# Fitting a helical minibinder to a CheW-like domain

A phenylalanine on one of the target's loops offers a binder a broad, nonpolar ring to rest against. The target is a CheW-like domain-containing protein from Pseudomonadota, and the binder is a helical miniprotein of 91 residues. All structures and effects on binding described here are computed predictions, not measurements.

Target sequence: MSKRFNLREFQQSVLDRMQAQAAGGGSRVSTLGVQVGDESWLVDMADINEVMSPPPLTRVPLTKPWYCGVANVRGNLYSIVDISLYNGGAEIPHEGQSRVLLLGQKFAFNAGLLVSRVLGLRNATEWERTEQDGKVLLRDGSGQVWHKLEIAQLLQQPEFLQIGA

Starting binder: SSEEQKVIKGLLLKSSKNKYIMLFIILASLVEAVIKLIESGDKEKIKKAIEKFKKFIEKLLNILNPEQAKQFKFIYEVIEKVLEKEIEKLQ

Predicted structure:
């Protein structure tokens, strides 16, 4: 018998961990681990409104390959971006384990980031951190390197808003 | 022309509200692509781009709610007029 994934239990466990860290006060950080191509990335949970399967897309003509197109998500139009292609990597398939991270409402951008798969919540507060040119790398206890996806910085990049080819 | 490009950008800016920010970004990107294409002077590329815009608008109207579709169609019609005018100048 195969185990069934229970999304509600996963969501509740994430909320429980966030609440436990808030009760402790101080430097609590909850981040979501995702796979982008063959790289591991961290994204702050506060920056994500929702994780979903890739929705049906309408391609926009004359746009760069990393701009996947637009989708209607519950009555709102979203731009979907392949974050691997944006960073110069390989194209992410739009089926299988791939997911779209819908950006939080605080950014006032209806955008979703296509990632290769979701790895789950990670507590990176004690990981070794290196910063270079505004880019953050973290090394976990096993020695694996993680990239930090800073959503606010991404949205400030001129290239991210220049989707025309 | 530079003045027509400013008019198009001004219309898109007036239509950009918070809940329509993604529509504004898409339309602004299409304006930039249209400007590049007009500057190329290649009539066949311009004609192909107009055809692609028409097909995209048809698809987009099927996925937008009626209010979004109405606003987008108005903006598209302005862009189409500008493209046709620029094609006539190349003849």
């Amino acid at each position: 018998m195969s185990k069934r994934f229970n999304l509600r239990e996963f969501q509740q466990s994430v909320l429980d961990r966030m609440q436990a860290q808030a009760a402790g006060g101080g430097s609590r950080v909850s981040t979501l681990g995702v796979q982008v191509g063959d790289e591991s990335w961290l994204v702050d949970m506060a920056d994500i409104n929702e994780v979903m399967s890739p929705p049906p897309l309408t391609r926009v003509p004359l746009t760069k390959p990393w701009y996947c197109g637009v989708a209607n998500v519950r009555g709102n139009l979203y731009s979907i971006v392949d974050i691997s292609l944006y960073n110069g990597g390989a194209e992410i398939p739009h089926e299988g384990q791939s997911r779209v991270l819908l950006l939080g409402q605080k950014f006032a951008f209806n955008a979703g980031l296509l990632v290769s798969r979701v790895l789950g919540l990670r507590n990176a507060t004690e990981w070794e951190r290196t910063e270079q040119d505004g880019k953050v790398l973290l090394r976990d206890g096993s020695g694996q390197v993680w990239h930090k996806l800073e959503i606010a910085q991404l949205l400030q990049q001129p290239e991210f808003l220049q989707i025309g080819a | 022309s530079s003045e027509e490009q400013k008019v198009i950008k001004g219309l898109l800016l007036k239509s950009s509200k918070n809940k329509y920010i993604m529509l504004f970004i898409i339309l602004a990107s299409l304006v930039e692509a249209v400007i590049k294409l007009i500057e190329s002077g290649d009539k066949e590329k311009i004609k192909k781009a107009i055809e692609k815009f028409k097909k995209f608008i048809e698809k987009l109207l099927n996925i937008l709610n009626p209010e979004q579709a109405k606003q987008f169609k108005f903006i598209y019609e302005v862009i189409e007029k500008v493209l046709e005018k620029e094609i006539e100048k190349l003849q």

The phenylalanine is the target's F109, which meets M22 and I25 of the binder's helix 2. Further along that helix, S29, L30 and A33 touch the target's I163, V60 and L62, while helix 3 covers the target loop from T58 to L62. Mutations always refer to the binder. Each trial is built on and compared with the baseline, the best design so far.

## Trial 1: M22Q/F56W/Q68H

Predicted binding is reduced. In the baseline, M22 lies against the target's S79, F109 and N110, F56 covers T58, V60 and P61, and Q68 in helix 4 grazes G75 and L77. The variant cannot be placed reliably. Tryptophan may crowd the loop, but the three mutations cannot be judged separately here.

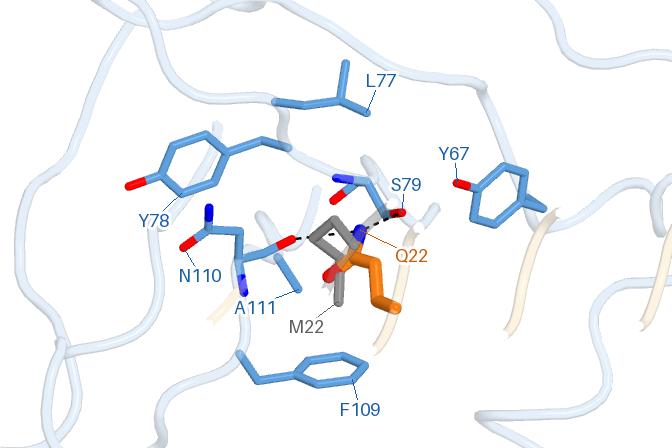
M22Q near the target's S79, F109 and N110, with the old side chain gray, the new one orange and target residues blue. Throughout, dashed lines are the polar contacts of just the one model drawn; the text goes by what most predictions agree on, which may be fewer bonds.

## Trial 2: S29E/A33E/Q68L

This combination is predicted to be very harmful, and no dependable pose emerges. Small side chains facing the target's I163 and L62 become larger and charged, possibly at a cost in lost hydration. Q68L also removes a polar group from the interface's edge.

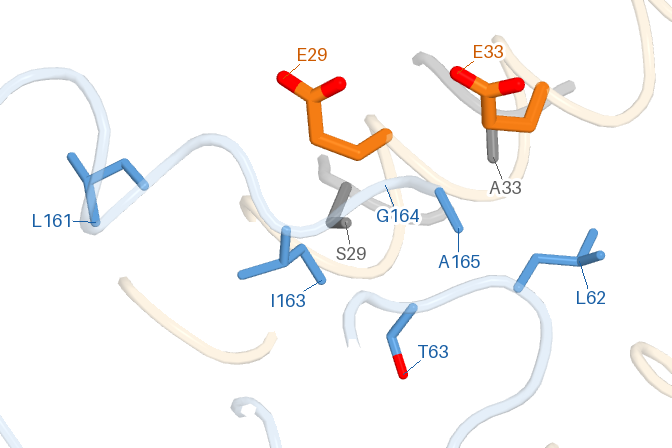
S29E and A33E beside the target's L62 and I163.

## Trial 3: I25V/F56K/I63T

Predicted binding falls sharply. Valine shortens the side chain touching the target's F109, and lysine replaces the ring over V60 and P61. I63 hydrogen-bonds to the target's N72 through its backbone, which threonine could also do. Lost nonpolar packing is a plausible cause, though the variant's position is uncertain.

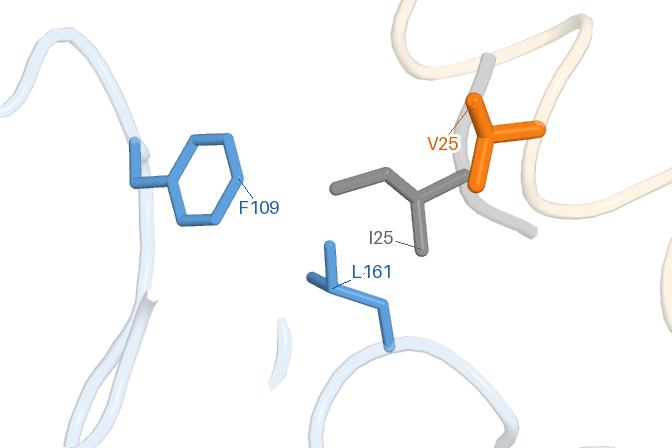
I25V near the target's F109 and L161, with the variant laid onto the earlier pose.

## Trial 4: A33V/K52R/L60Y

These mutations are predicted to be harmful. All add bulk: A33 faces the target's L62, K52 lies on P61, and L60 brushes V70 and L77. Crowding is possible, but there is no trustworthy pose to confirm it.

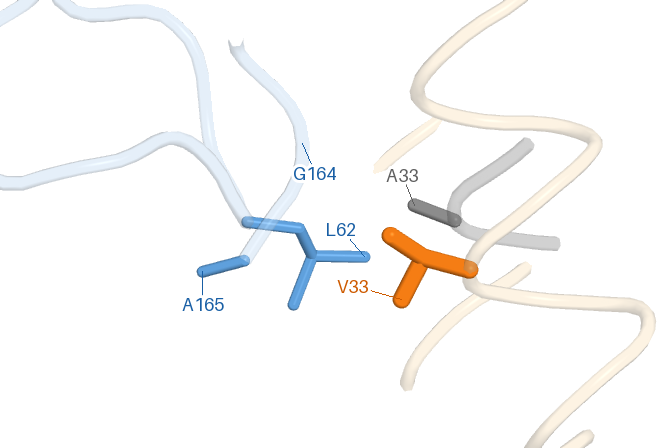
A33V near the target's L62, G164 and A165.

## Trial 5: L30R

Predicted binding is greatly reduced by this single mutation. L30 rests on the target's V60, and with arginine the binder finds no clear placement. A long, charged side chain probably suits this nonpolar patch poorly.

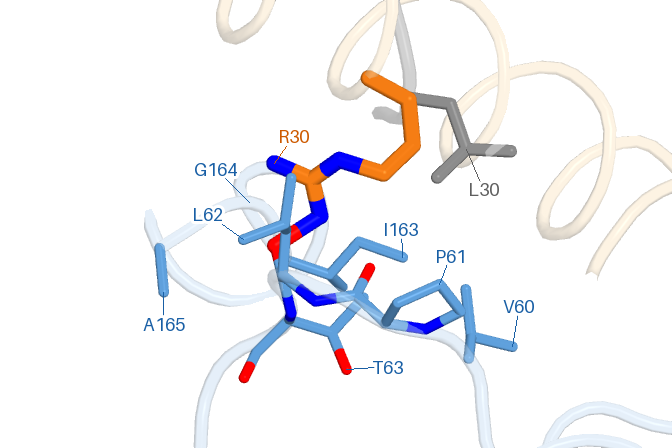
L30R beside the target's V60, P61 and L62.

## Trial 6: I26M/F53A/F56L

The result is weaker predicted binding. I26 had touched the target's Y67, while F53 and F56 together covered the loop around P61. Removing both rings may strip that cover or loosen the binder's own core, although no reliable pose is available to tell.

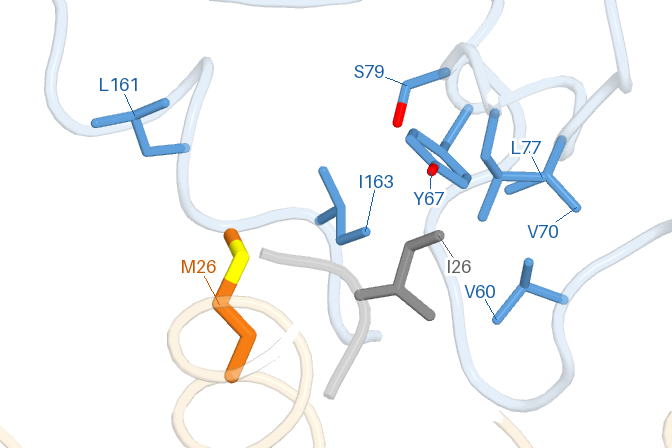
I26M near the target's V60, Y67 and V70, with the variant laid onto the earlier pose.

## Trial 7: M22P/F53Y/L60K

Predicted binding drops steeply, and the complex is poorly defined. Proline lacks a backbone NH and may distort helix 2 where it meets the target's F109. The other mutations bring a hydroxyl toward P61 and L62 and a charge toward V70 and L77, so any could contribute.

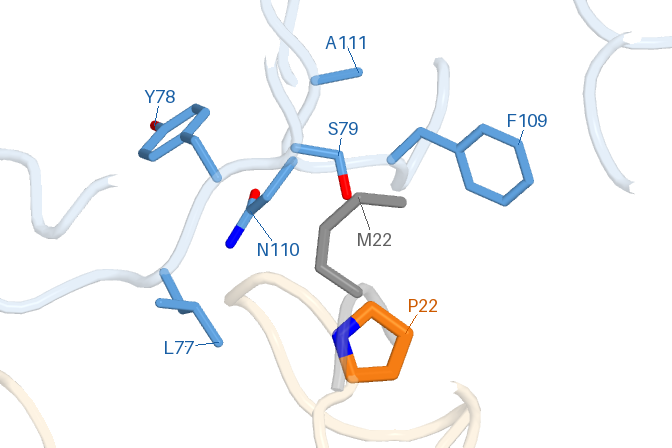
M22P near the target's S79, F109 and N110, with the variant laid onto the earlier pose.

## Trial 8: M22Q

Predicted binding is improved, and this design becomes the baseline. Like methionine, glutamine packs against the target's F109 and N110, but its amide adds hydrogen bonds to S79 and the N110 backbone. Similar reach with a polar tip appears to suit this spot, even though the binder's F53 loses touch with L62. The loss in trial 1 therefore seems to involve F56W, Q68H or both.

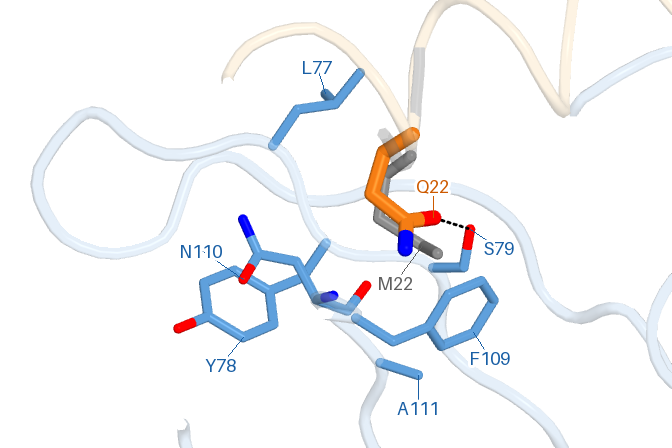
M22Q among the target's S79, F109 and N110.

## Trial 9: S29E

On its own, this mutation is predicted to be strongly harmful. Serine sits against the target's I163, whereas the glutamate variant has no well-defined pose. In this setting, the carboxylate may lose water without finding hydrogen-bond partners.

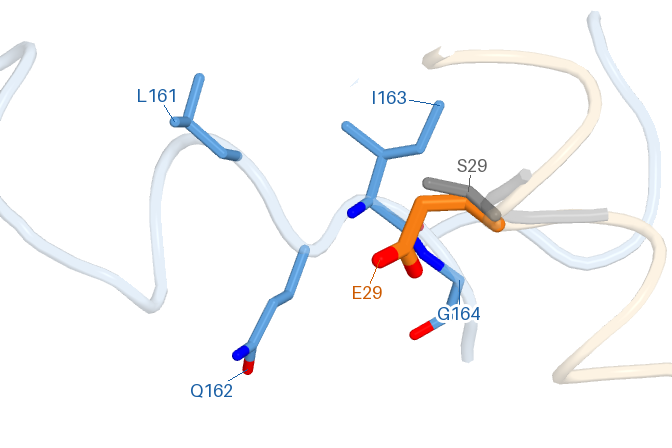
S29E near the target's Q162, I163 and G164, with the variant laid onto the earlier pose.

## Trial 10: K19E/S29E/L37R

Predicted binding is greatly improved, and all three helix 2 mutations join the baseline. K19 had no stable contact, but E19 packs on the target's N76 and L77 and hydrogen-bonds to the L77 backbone. E29 still touches I163, adds L7 and Q162, and hydrogen-bonds to the backbone of I163 and G164. R37 trades leucine's contact with L62 for a hydrogen bond to the backbone of the terminal A165.

The interface also shifts. In helix 1, the binder's Q5 and K9 gain hydrogen bonds to the target's backbone at R4 and F5, while I26, L30 and A49 lose contact with V70, V60 and L62, respectively. Since S29E alone is unfavorable, its companions may support an arrangement that satisfies the carboxylate. No single mutation can take the credit.

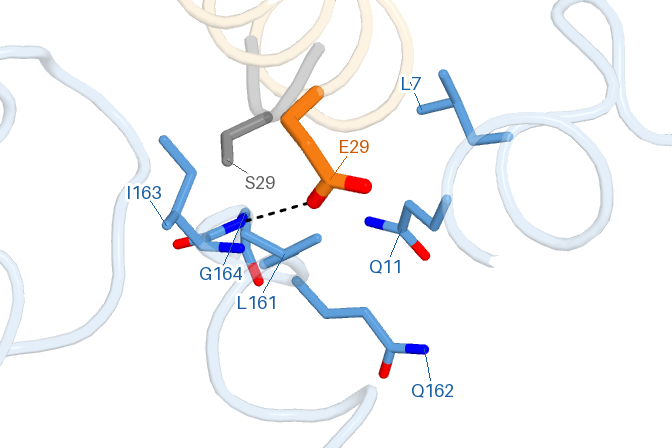
S29E near the target's L7, Q162, I163 and G164, with the old binder laid onto the new pose.

## Trial 11: I21L

This conservative mutation is predicted to be very harmful. I21 in helix 2 packs on F10 and V14 of a target helix. Leucine keeps V14 and reaches A108 but loses F10, and the backbone hydrogen bonds made by the binder's Q5 and K9 disappear. The two side chains are equal in size, so branching seems to matter.

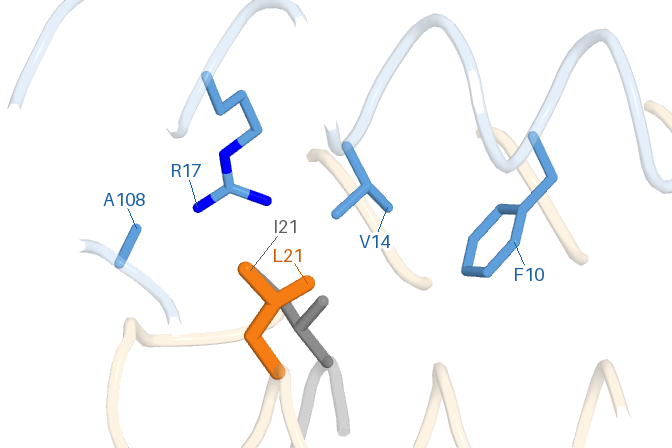
I21L near the target's F10, V14 and A108.

## Trial 12: A33V/K36R/I63M

Predicted binding is much reduced despite added contacts. V33 extends from the target's L62 to G164 and A165, and M63 gains T58, V70 and L77 while keeping its backbone bond to N72. However, K36 only skimmed A165, whereas R36 approaches the target's R4 and may repel it. The binder's L13 also loses S13 and V14 on the target.

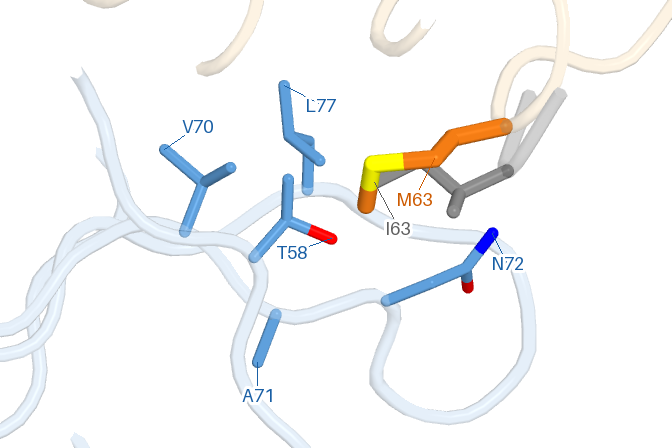
I63M near the target's T58, V70, N72 and L77.

## Trial 13: L13E/L30H/K36R

A large loss of binding is predicted, with no settled pose. L13 in helix 1 had packed on the target's F10, S13 and V14, and L30 on P61 and L62. Making both polar plausibly weakens separate nonpolar patches, though K36R may share responsibility.

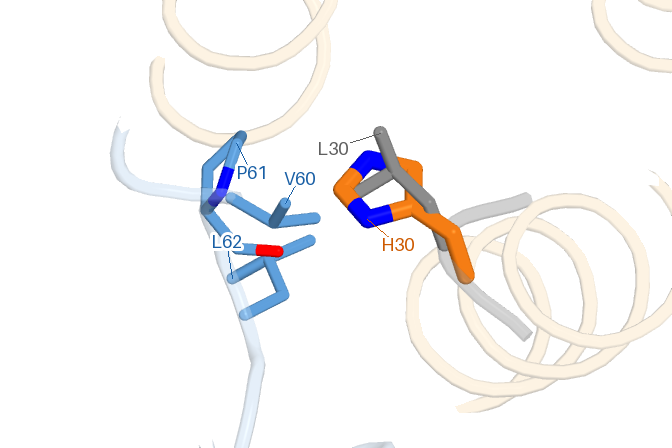
L30H beside the target's V60, P61 and L62.

## Trial 14: Q5I/L13I/L64I

Predicted binding is strongly reduced. Q5 had engaged the target's R4 and F5, and L13 the helix around F10, but neither isoleucine holds a lasting contact. The binder's S15 and N18 also lose hydrogen bonds to R17. In a binder loop, I64 packs more closely on L77, apparently too little to offset the loosening of helix 1.

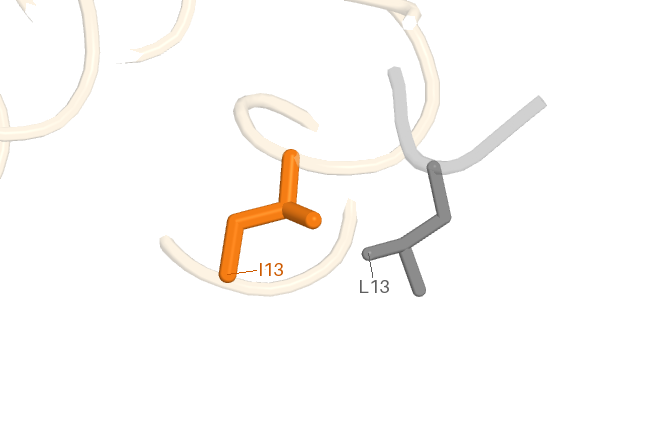
L13I with the old binder laid onto the new pose and no target residue close enough to draw.

## Trial 15: I21Q/K36R/A49G

Together, these are predicted to be very harmful. Q21 gives up the target's F10 and V14 and merely brushes A108, and the binder's Q5 and K9 lose their hold on R4 and F5. Positions 36 and 49 remain marginal contacts, although glycine may destabilize helix 3. The loss of F10 echoes I21L.

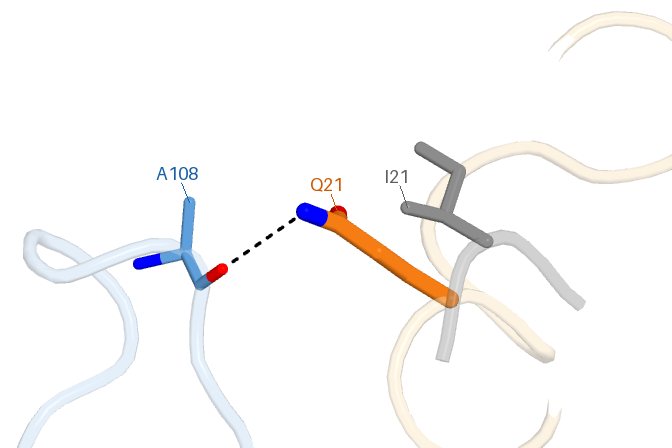
I21Q near the target's A108, with the old binder laid onto the new pose.

## Trial 16: K48E

Predicted binding is reduced. Neither side chain at this helix 3 position makes steady contact with the target. Elsewhere, the binder's K9 and L13 lose contacts with F5, S13 and V14, but the contacts do not explain how the charge reversal causes this.

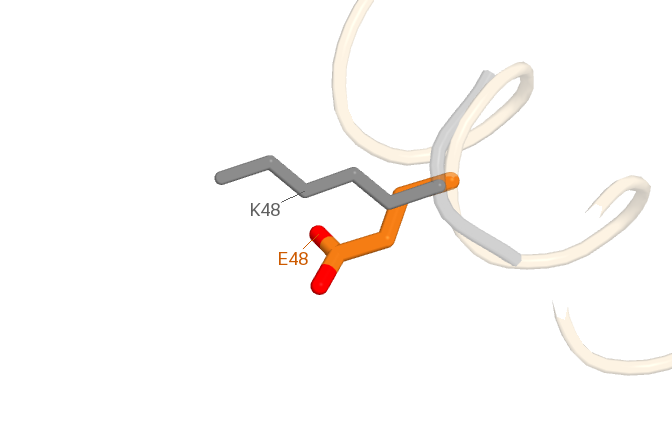
K48E, with no target residue close enough to draw.

## Trial 17: I25H

Histidine here is predicted to be harmful. I25 bridges the target's F10 and F109, whereas H25 packs on L161 and hydrogen-bonds to its backbone. The binder's Q5 and K9 again lose their backbone bonds. The new hydrogen bond seems a poor exchange for nonpolar contact with both rings.

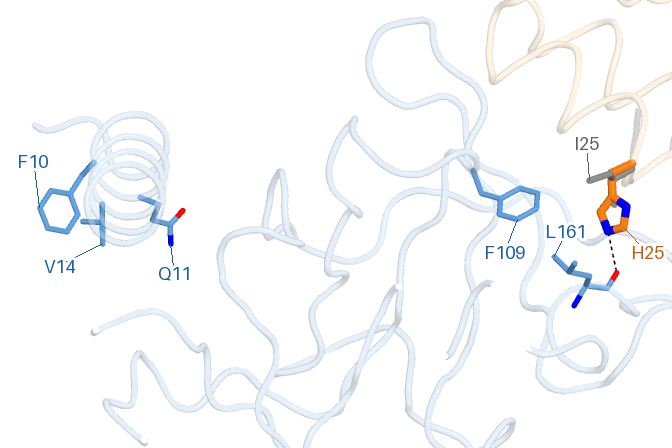
I25H among the target's F10, F109 and L161.

## What the predictions favor

The best design is that of trial 10, carrying K19E/M22Q/S29E/L37R. Its modelled interface is confident, and its predicted binding is greatly improved over the start.

Final binder: SSEEQKVIKGLLLKSSKNEYIQLFIILAELVEAVIKRIESGDKEKIKKAIEKFKKFIEKLLNILNPEQAKQFKFIYEVIEKVLEKEIEKLQ

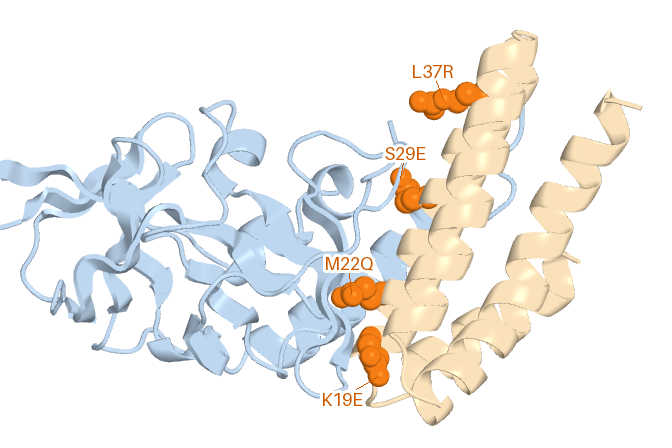
The final complex, with the target pale blue, the binder pale orange and the mutated side chains as orange spheres.

The predictions favor well-shaped nonpolar side chains against the target's F10, V14 and F109, supplied by the binder's L13, I21 and I25. Single mutations support isoleucine at both 21 and 25. The target's V60, P61 and L62 also appear to want nonpolar cover, from L30, A33 and F56, though only position 30 is tested alone.

Polar side chains are favored where they can reach the target's backbone: Q22 at L77 and N110, and, as a set, E19 at L77, E29 at I163 and G164, and R37 at A165. The binder's E32, E39 and E86 form salt bridges with the target's R4, suggesting a preference for acidic neighbors, though none is varied.

The predictions argue against arginine at position 30, glutamate at 48, and S29E without its companions. Added positive charge near the target's R4 is also suspect. The later losses repeatedly loosen helix 1 from the target's N-terminal region, so avoid gaining a local contact at that helix's expense.